Target, a predicted pPIWI-associating nuclease group 2 domain-containing protein from Rhodopseudomonas palustris (possibly one domain of it): MTVTGAHQVPKLKPVEDRKLLRAIIDAVSEYDLASSPEWDQLDQLSTHTEFESIDANPDGIFEGPDNSFEAVGDVYVTLNYGDRRDSTAVSDAFPVQVAGTFDRQTGKVVVESVTIDTSSFYN
Starting design, a 93-residue minibinder: SKEEEERRRELLLKLYNLLKNLQKSGGKISPEALLFLKVPVELAFEGEDRKEMEKIIEEFEKGEISFEEFLEKMIKVAERDPMYREVKRKAEQ

A model of the two together, with the target as the first chain:
């Protein structure tokens, strides 16, 4: 933290470039959440949690400084309760916030972090 | 067996995480979380500890004890188990 009497408010604007928007949506959907550090938060919600998909909301994608982006979306999972042979499966979804960067020259998008809100599971 | 012990340790870690997050949940528990709580009770505990945990859950479901008393009692029983204590200790490092 470097703030002394100054605001650190990122300037965010909706992504209007259609190619960039598509690239961000695709990069989010291709993110391997099940192999990521964030996965433990979902895996602890059942005996065996299965990843189904992660999707960015097209209306919730914003770009900021230094070729950064933020996106809101949802992760979809199957929650299995019980032993593998006698488990009950329940589908569930949780809000996510995704952050990362992009390269305008190559069109490459890198997802750098995913924050998952699992509060609805507990209460 | 070693596989059974590893499975039990995994279930106890899930129980630990569930109880820890329920302490942060603002004083209530969703039906989904309560359903999942019953799994490690059934699969990882037996004998007196399992019976006591099942009774605590029943009392909570009947409204006979508060959410805070339910959590306190569940944690107290779980902490009597040596493997649960080891799992908790490692997770808190």
């Amino acid at each position: 933290m470097t703030v002394t009497g100054a605001h650190q408010v990122p300037k965010l604007k909706p992504v209007e470039d259609r190619k960039l928007l598509r690239a961000i949506i695709d990069a989010v959907s291709e993110y391997d959440l099940a192999s990521s550090p964030e996965w433990d938060q979902l895996d602890q919600l059942s005996t065996h949690t299965e990843f189904e998909s992660i999707d960015a909301n097209p209306d919730g994608i914003f770009e900021g400084p230094d070729n950064s982006f933020e996106a809101v979306g949802d992760v979809y999972v199957t929650l299995n309760y019980g032993d593998r042979r006698d488990s009950t499966a329940v589908s569930d979804a949780f809000p996510v916030q995704v952050a990362g960067t992009f390269d305008r020259q190559t069109g490459k998008v890198v997802v750098e972090s995913v924050t998952i809100d699992t509060s609805s599971f507990y209460n | 067996s070693k596989e059974e012990e590893e499975r039990r340790r995994e279930l106890l870690l899930k129980l630990y995480n569930l109880l820890k997050n329920l302490q942060k949940s603002g004083g209530k528990i969703s039906p989904e979380a309560l359903l999942f709580l019953k799994v490690p009770v059934e699969l990882a505990f037996e004998g007196e500890d399992r019976k006591e945990m099942e009774k605590i859950i029943e009392e909570f479901e009947k409204g006979e004890i508060s959410f805070e008393e339910f959590l306190e009692k569940m944690i107290k029983v779980a902490e009597r188990d040596p493997m649960y204590r080891e799992v908790k200790r490692k997770a808190e490092q």

The binding site combines the target's helical residues Asp43, Gln44 and Leu45, strand residues Thr47, His48 and Tyr81, loop residues Ser46, Gly82 and Asp83, and a C-terminal stretch from Ser120 to Asn123. The binder meets it with helix 1, roughly Lys14 to Ser25, the loop after it, and helix 2, roughly Glu32 to Leu43. Everything said here about structure and binding is computed, not measured. The starting design is the first running best, and each variant is compared with the running best of its moment.

The first variant carries the substitutions Ile29 to Leu and Phe36 to Leu, and its predicted binding is essentially unchanged; the running best stays. In helix 2, Phe36 packs on the target's Leu45, Ser46, Tyr81 and Phe121, and Leu36 packs on the same four. Loop residue Ile29 only grazes Tyr122 and Asn123, and Leu29 has no steady contact. Leucine is also nonpolar, which probably lets it stand in for phenylalanine here.

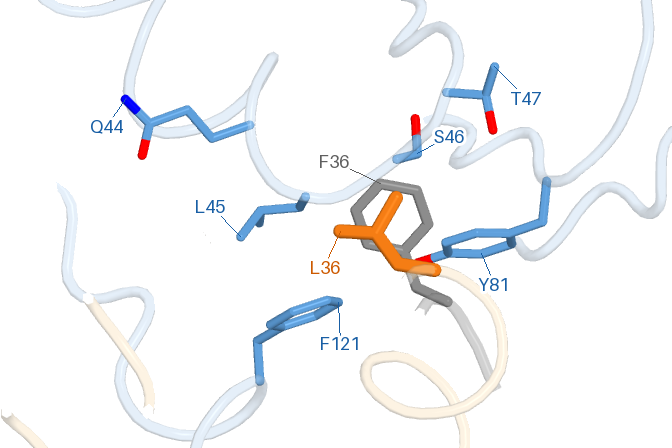
Phe36 to Leu, with the old side chain in gray, the new one in orange and target residues, including Leu45, Tyr81 and Phe121, in blue. Throughout, dashed lines are the polar contacts of just the one model drawn; the text counts only contacts that most of the models share.

Next come Asn17 to Asp, in helix 1, and Val39 to Gln, in helix 2. This variant is far less likely to bind, by the model, and is dropped. Asp17 still packs on the target's Gln44. Val39 packs on Tyr81 and Gly82; Gln39 packs on Thr47 and Tyr81 and hydrogen-bonds to the backbone of Gly82. The new hydrogen bond evidently does not rescue the pair, perhaps because both changes add polarity or charge at packed positions.

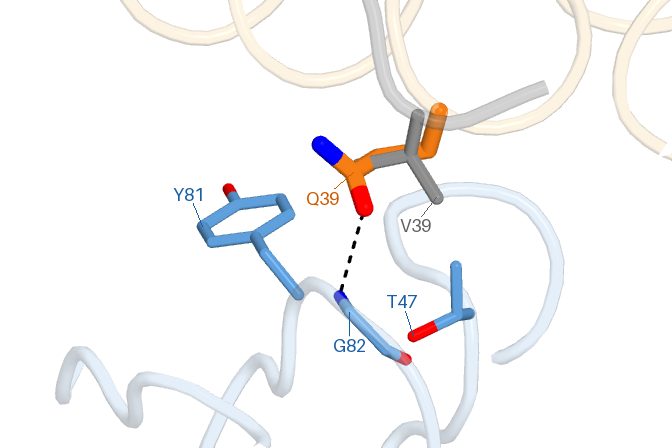
Val39 to Gln beside the target's Thr47, Tyr81 and Gly82.

Lys14 to Glu and Leu43 to Phe are tried together, and the modelled interface deteriorates greatly, so the running best stands. Lys14 forms a salt bridge with the target's Asp43, hydrogen-bonds to the backbone of Asp43 and Ser46, and packs on Thr47. Leu43, near the end of helix 2, packs on Gly82 and Asp83. The model gives the variant no dependable placement, so its new contacts cannot be read. A likely factor is charge: Glu14 would put a negative group where a positive one pairs with Asp43.

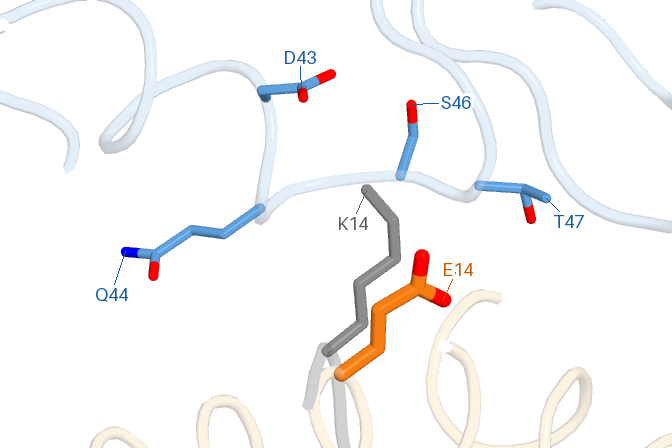
Lys14 to Glu near the target's Asp43, Ser46 and Thr47.

With Asn17 to Ile and Glu32 to Gln, the modelled interaction is about as strong as before, and the design is not carried forward. Ile17 packs on Gln44 as Asn17 does. Glu32, at the start of helix 2, hydrogen-bonds to Tyr81 and packs on Phe121, but sits close to the like-charged Asp92. Gln32 keeps both contacts without the charge. Asn21 loses its hydrogen bond to Gln44. The similar result plausibly reflects how much of the contact pattern survives.

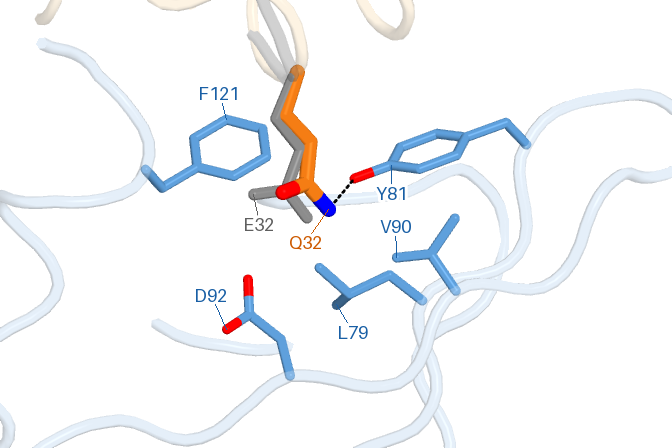
Glu32 to Gln among the target's Tyr81, Asp92 and Phe121.

The substitutions Ser30 to Gln and Glu32 to Met are predicted to weaken binding severely, and the running best is kept. Ser30, in the loop, uses its side chain to hydrogen-bond to the backbone of Phe121, pairs backbone to backbone with Tyr122, and packs on Asn123. Gln30 instead hydrogen-bonds to the backbone of Asn123 and packs on Phe121 and Asn123. Met32 gives up the hydrogen bond to Tyr81 and packs on Tyr81 and Val90, while Leu35 loses its packing on Tyr81. The loss of established polar contacts may explain the drop, though the two changes cannot be separated.

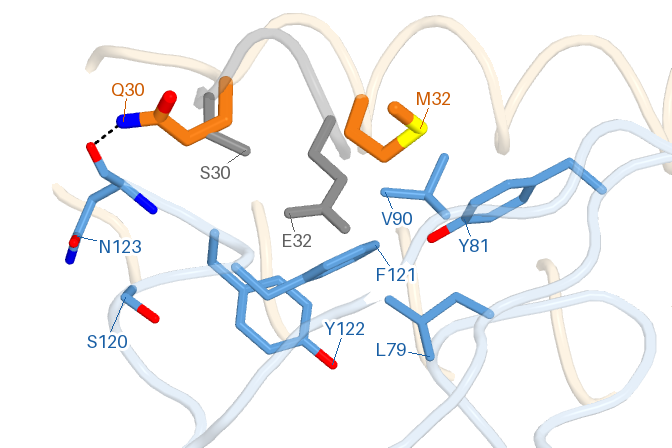
Ser30 to Gln and Glu32 to Met near the target's Tyr81, Val90, Phe121, Tyr122 and Asn123.

Asn17 to Leu is paired with Leu35 to Phe, and the modelled interface improves plainly; this variant becomes the running best. Leu17 still packs on Gln44, and Phe35, in helix 2, still packs on Tyr81. Asn21 loses a hydrogen bond to Tyr122. Phe35 offers a larger, aromatic surface to an aromatic partner, a plausible source of the gain, but Leu17 may share in it.

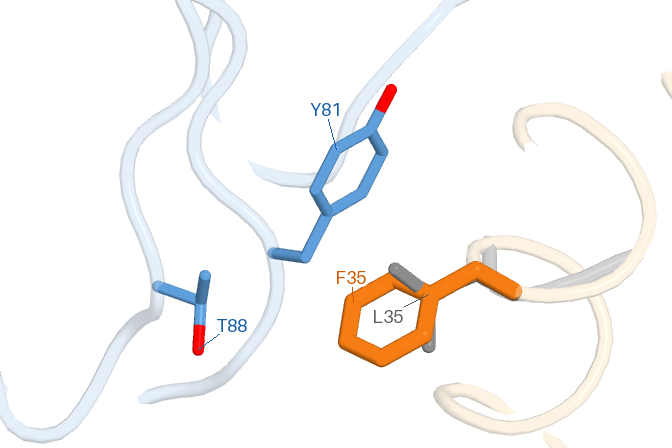
Leu35 to Phe facing the target's Tyr81 and Thr88.

On this new background, Glu32 to Ala and Arg50 to Lys make a variant that is much less likely to bind, by the model, and it is set aside. Glu32 has the contacts described earlier, and Arg50, in helix 3, has no steady contact with the target. No trustworthy placement emerges for the variant. The contacts do not explain so large a fall, particularly as lysine keeps the positive charge of arginine.

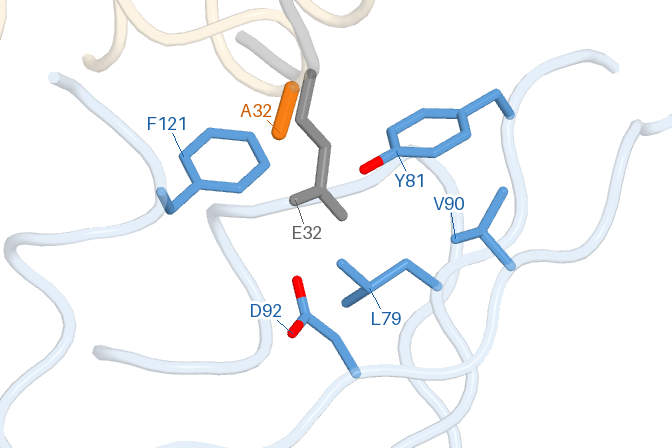
Glu32 to Ala, laid onto the earlier pose, near the target's Tyr81, Asp92 and Phe121.

Glu32 to Ala returns with Ala44 to Leu, and predicted binding is weaker, though not drastically so; the running best is unchanged. Ala32 keeps the packing on Phe121 but loses the hydrogen bond to Tyr81. Residue 44 has no steady target contact in either form. Elsewhere, Lys14 packs on Asp43 instead of Thr47, and Glu10 comes close to Asp43. That meeting of like charges may contribute to the decline.

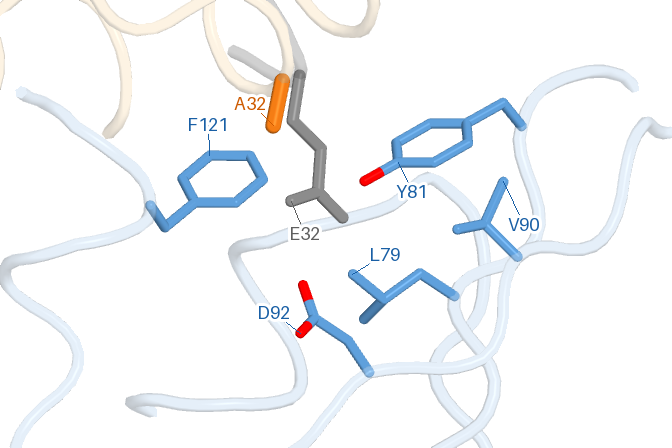
Glu32 to Ala beside the target's Tyr81, Asp92 and Phe121.

For Lys14 to His with Leu22 to Ile, the modelled interaction gets far weaker, and neither change is retained. In the running best, Lys14 hydrogen-bonds to the backbone of Asp43, Ser46 and Thr47 and packs on Thr47, while Leu22 packs on Tyr122. The variant's own contacts are too uncertain to describe. Histidine is shorter than lysine and mostly uncharged, so it is probably a poorer match beside Asp43.

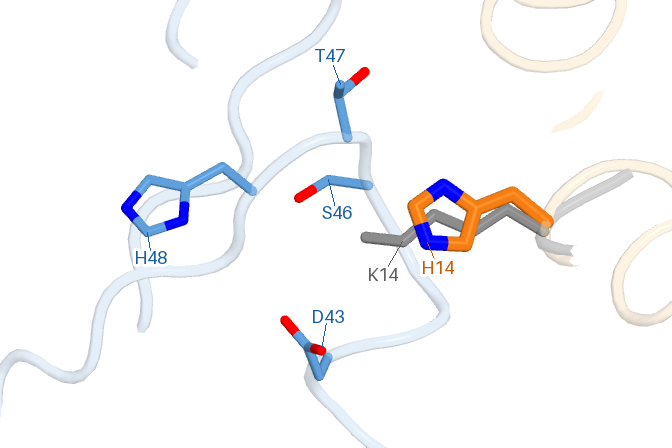
Lys14 to His, laid onto the earlier pose, near the target's Asp43, Ser46 and Thr47.

Ser30 to Met and Phe35 to Leu together are predicted to weaken binding sharply, and the running best remains. Ser30 holds the backbone of Phe121 and Tyr122, and Phe35 packs on Tyr81. The replacements cannot be placed reliably. Methionine's side chain cannot make the hydrogen bond that serine's does, a likely part of the cost.

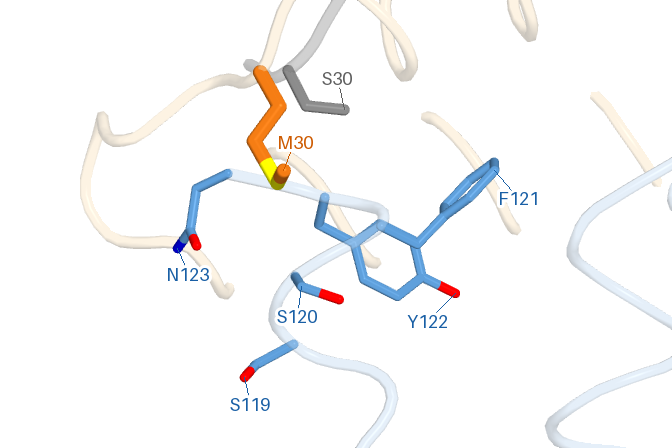
Ser30 to Met, laid onto the earlier pose, near the target's Phe121, Tyr122 and Asn123.

Lys14 to Gln and Phe35 to Ile also leave the modelled interface far worse, and the variant is discarded. The positions at stake are the lysine beside Asp43 and the phenylalanine on Tyr81; what replaces their contacts is unclear. Glutamine is polar but carries no charge to answer Asp43, which may matter here.

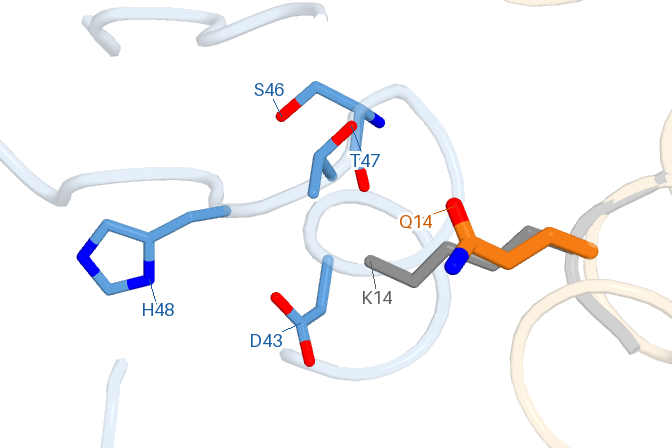
Lys14 to Gln near the target's Asp43, Ser46 and Thr47.

Leu22 to Trp joins Phe35 to Leu, and by the model this variant is much less likely to bind; it goes no further. Leu22 packs on Tyr122 from helix 1, and Phe35 on Tyr81 from helix 2. Again no firm placement is available. Tryptophan is much bulkier than leucine and may not fit the space against Tyr122.

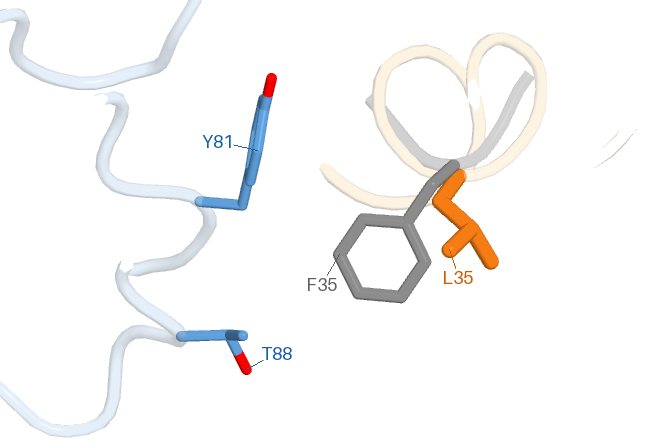
Phe35 to Leu, laid onto the earlier pose, beside the target's Tyr81 and Thr88.

Leu22 to Phe and Phe36 to Ala bring a large predicted loss of binding, and the running best holds. Phe36 spans Leu45, Ser46, Tyr81 and Phe121, while Leu22 packs on Tyr122. The new contacts are unresolved, but alanine is far smaller than phenylalanine and probably leaves much of that nonpolar surface uncovered.

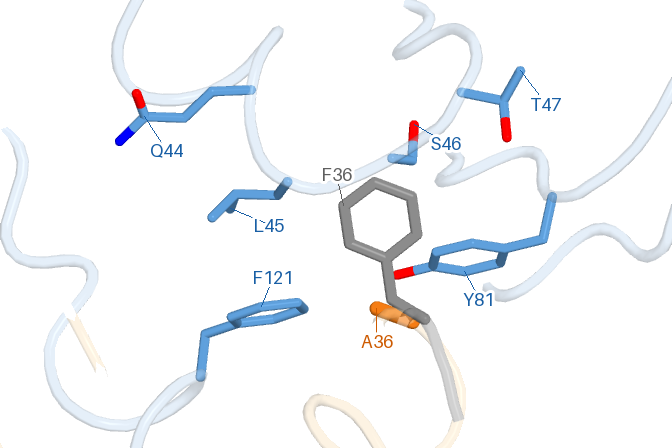
Phe36 to Ala near the target's Leu45, Ser46, Tyr81 and Phe121.

Neighboring positions change in Phe35 to Gly with Phe36 to Leu, and the modelled interaction is far weaker, so the variant is rejected. The Phe35 contact with Tyr81 and the broader Phe36 contact are both altered, with no dependable pose to show the result. Glycine has no side chain to pack on Tyr81, a plausible reason for the loss.

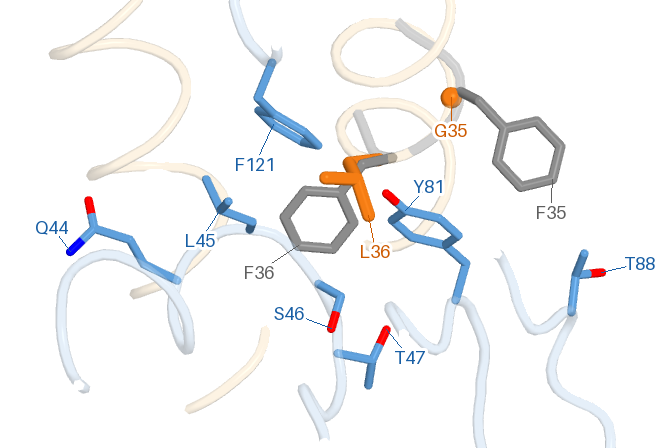
Phe35 to Gly and Phe36 to Leu, laid onto the earlier pose, near the target's Leu45, Tyr81 and Phe121.

Glu32 to Ala is next combined with Pro40 to Leu, and this variant is plainly more likely to bind, by the model; it becomes the running best. Ala32 still packs on Phe121, without the hydrogen bond to Tyr81 or the negative charge near Asp92. Pro40, in helix 2, has no steady target contact, and Leu40 only grazes Thr47. Asn21 loses its hydrogen bond to Gln44. Relief of like charge may help, but the contacts do not settle which change matters.

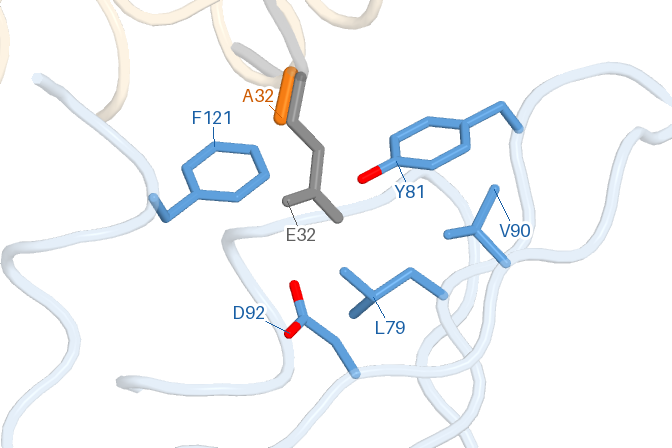
Glu32 to Ala near the target's Tyr81, Asp92 and Phe121.

Asn21 to Glu and Lys28 to Phe are predicted to weaken binding greatly, and the running best is retained. Asn21 packs on Tyr122 from helix 1; Lys28, in the loop, lightly touches Tyr122 and Asn123. The variant has no reliable placement. Glu21 would bring a negative charge against an aromatic ring, a possible reason for the loss.

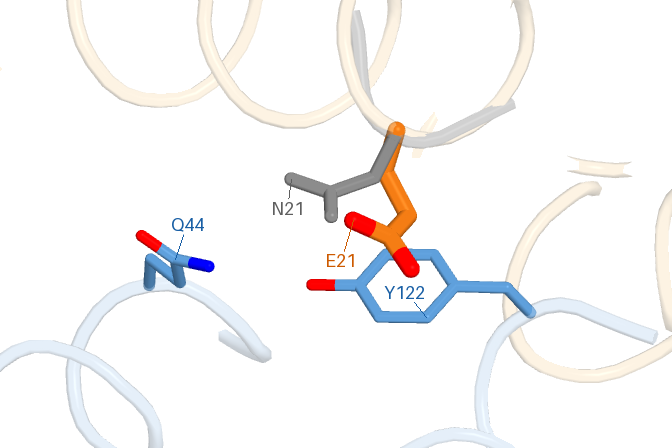
Asn21 to Glu, laid onto the earlier pose, near the target's Gln44 and Tyr122.

The overall best is therefore the design carrying Asn17 to Leu, Glu32 to Ala, Leu35 to Phe and Pro40 to Leu, predicted to bind far better than the starting design.

Final design: SKEEEERRRELLLKLYLLLKNLQKSGGKISPAALFFLKVLVELAFEGEDRKEMEKIIEEFEKGEISFEEFLEKMIKVAERDPMYREVKRKAEQ

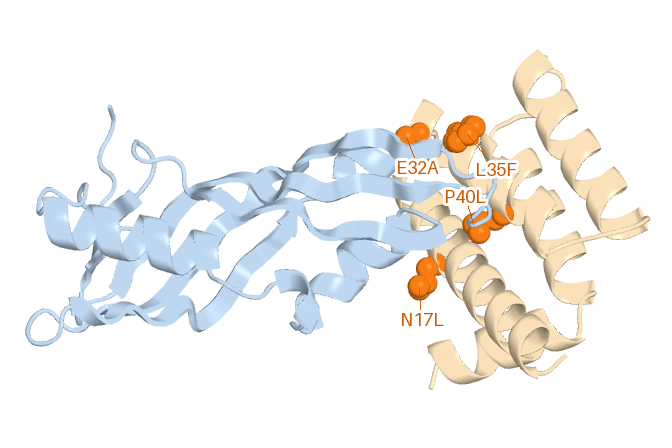
The whole final complex, with the target in pale blue, the binder in pale orange and the side chains that differ from the start as orange spheres.

For this target, the predictions favor a nonpolar face framed by a few well-placed polar contacts. Position 14 wants lysine beside Asp43: glutamate, histidine and glutamine all appear in much weaker variants, though always with a second change. Serine at 30 is best kept for its hold on the backbone of Phe121 and Tyr122.

Position 35 favors phenylalanine against Tyr81, and position 36 a large nonpolar side chain across Leu45, Tyr81 and Phe121. Leucine at 36 is tolerated in one pair, whereas alanine appears only in a much weaker one. Leucine at 22 and valine at 39 are the safer choices, and at 17 leucine or isoleucine looks safer than aspartate. Asn21 is better left without a negative charge.

Position 32 remains open: alanine belongs to the best design but also to two weaker variants, so its value seems to depend on its partners. The things to avoid are a negative charge near Asp43, lost packing around Tyr81 and Phe121, and disruption of the loop that holds the C-terminal stretch.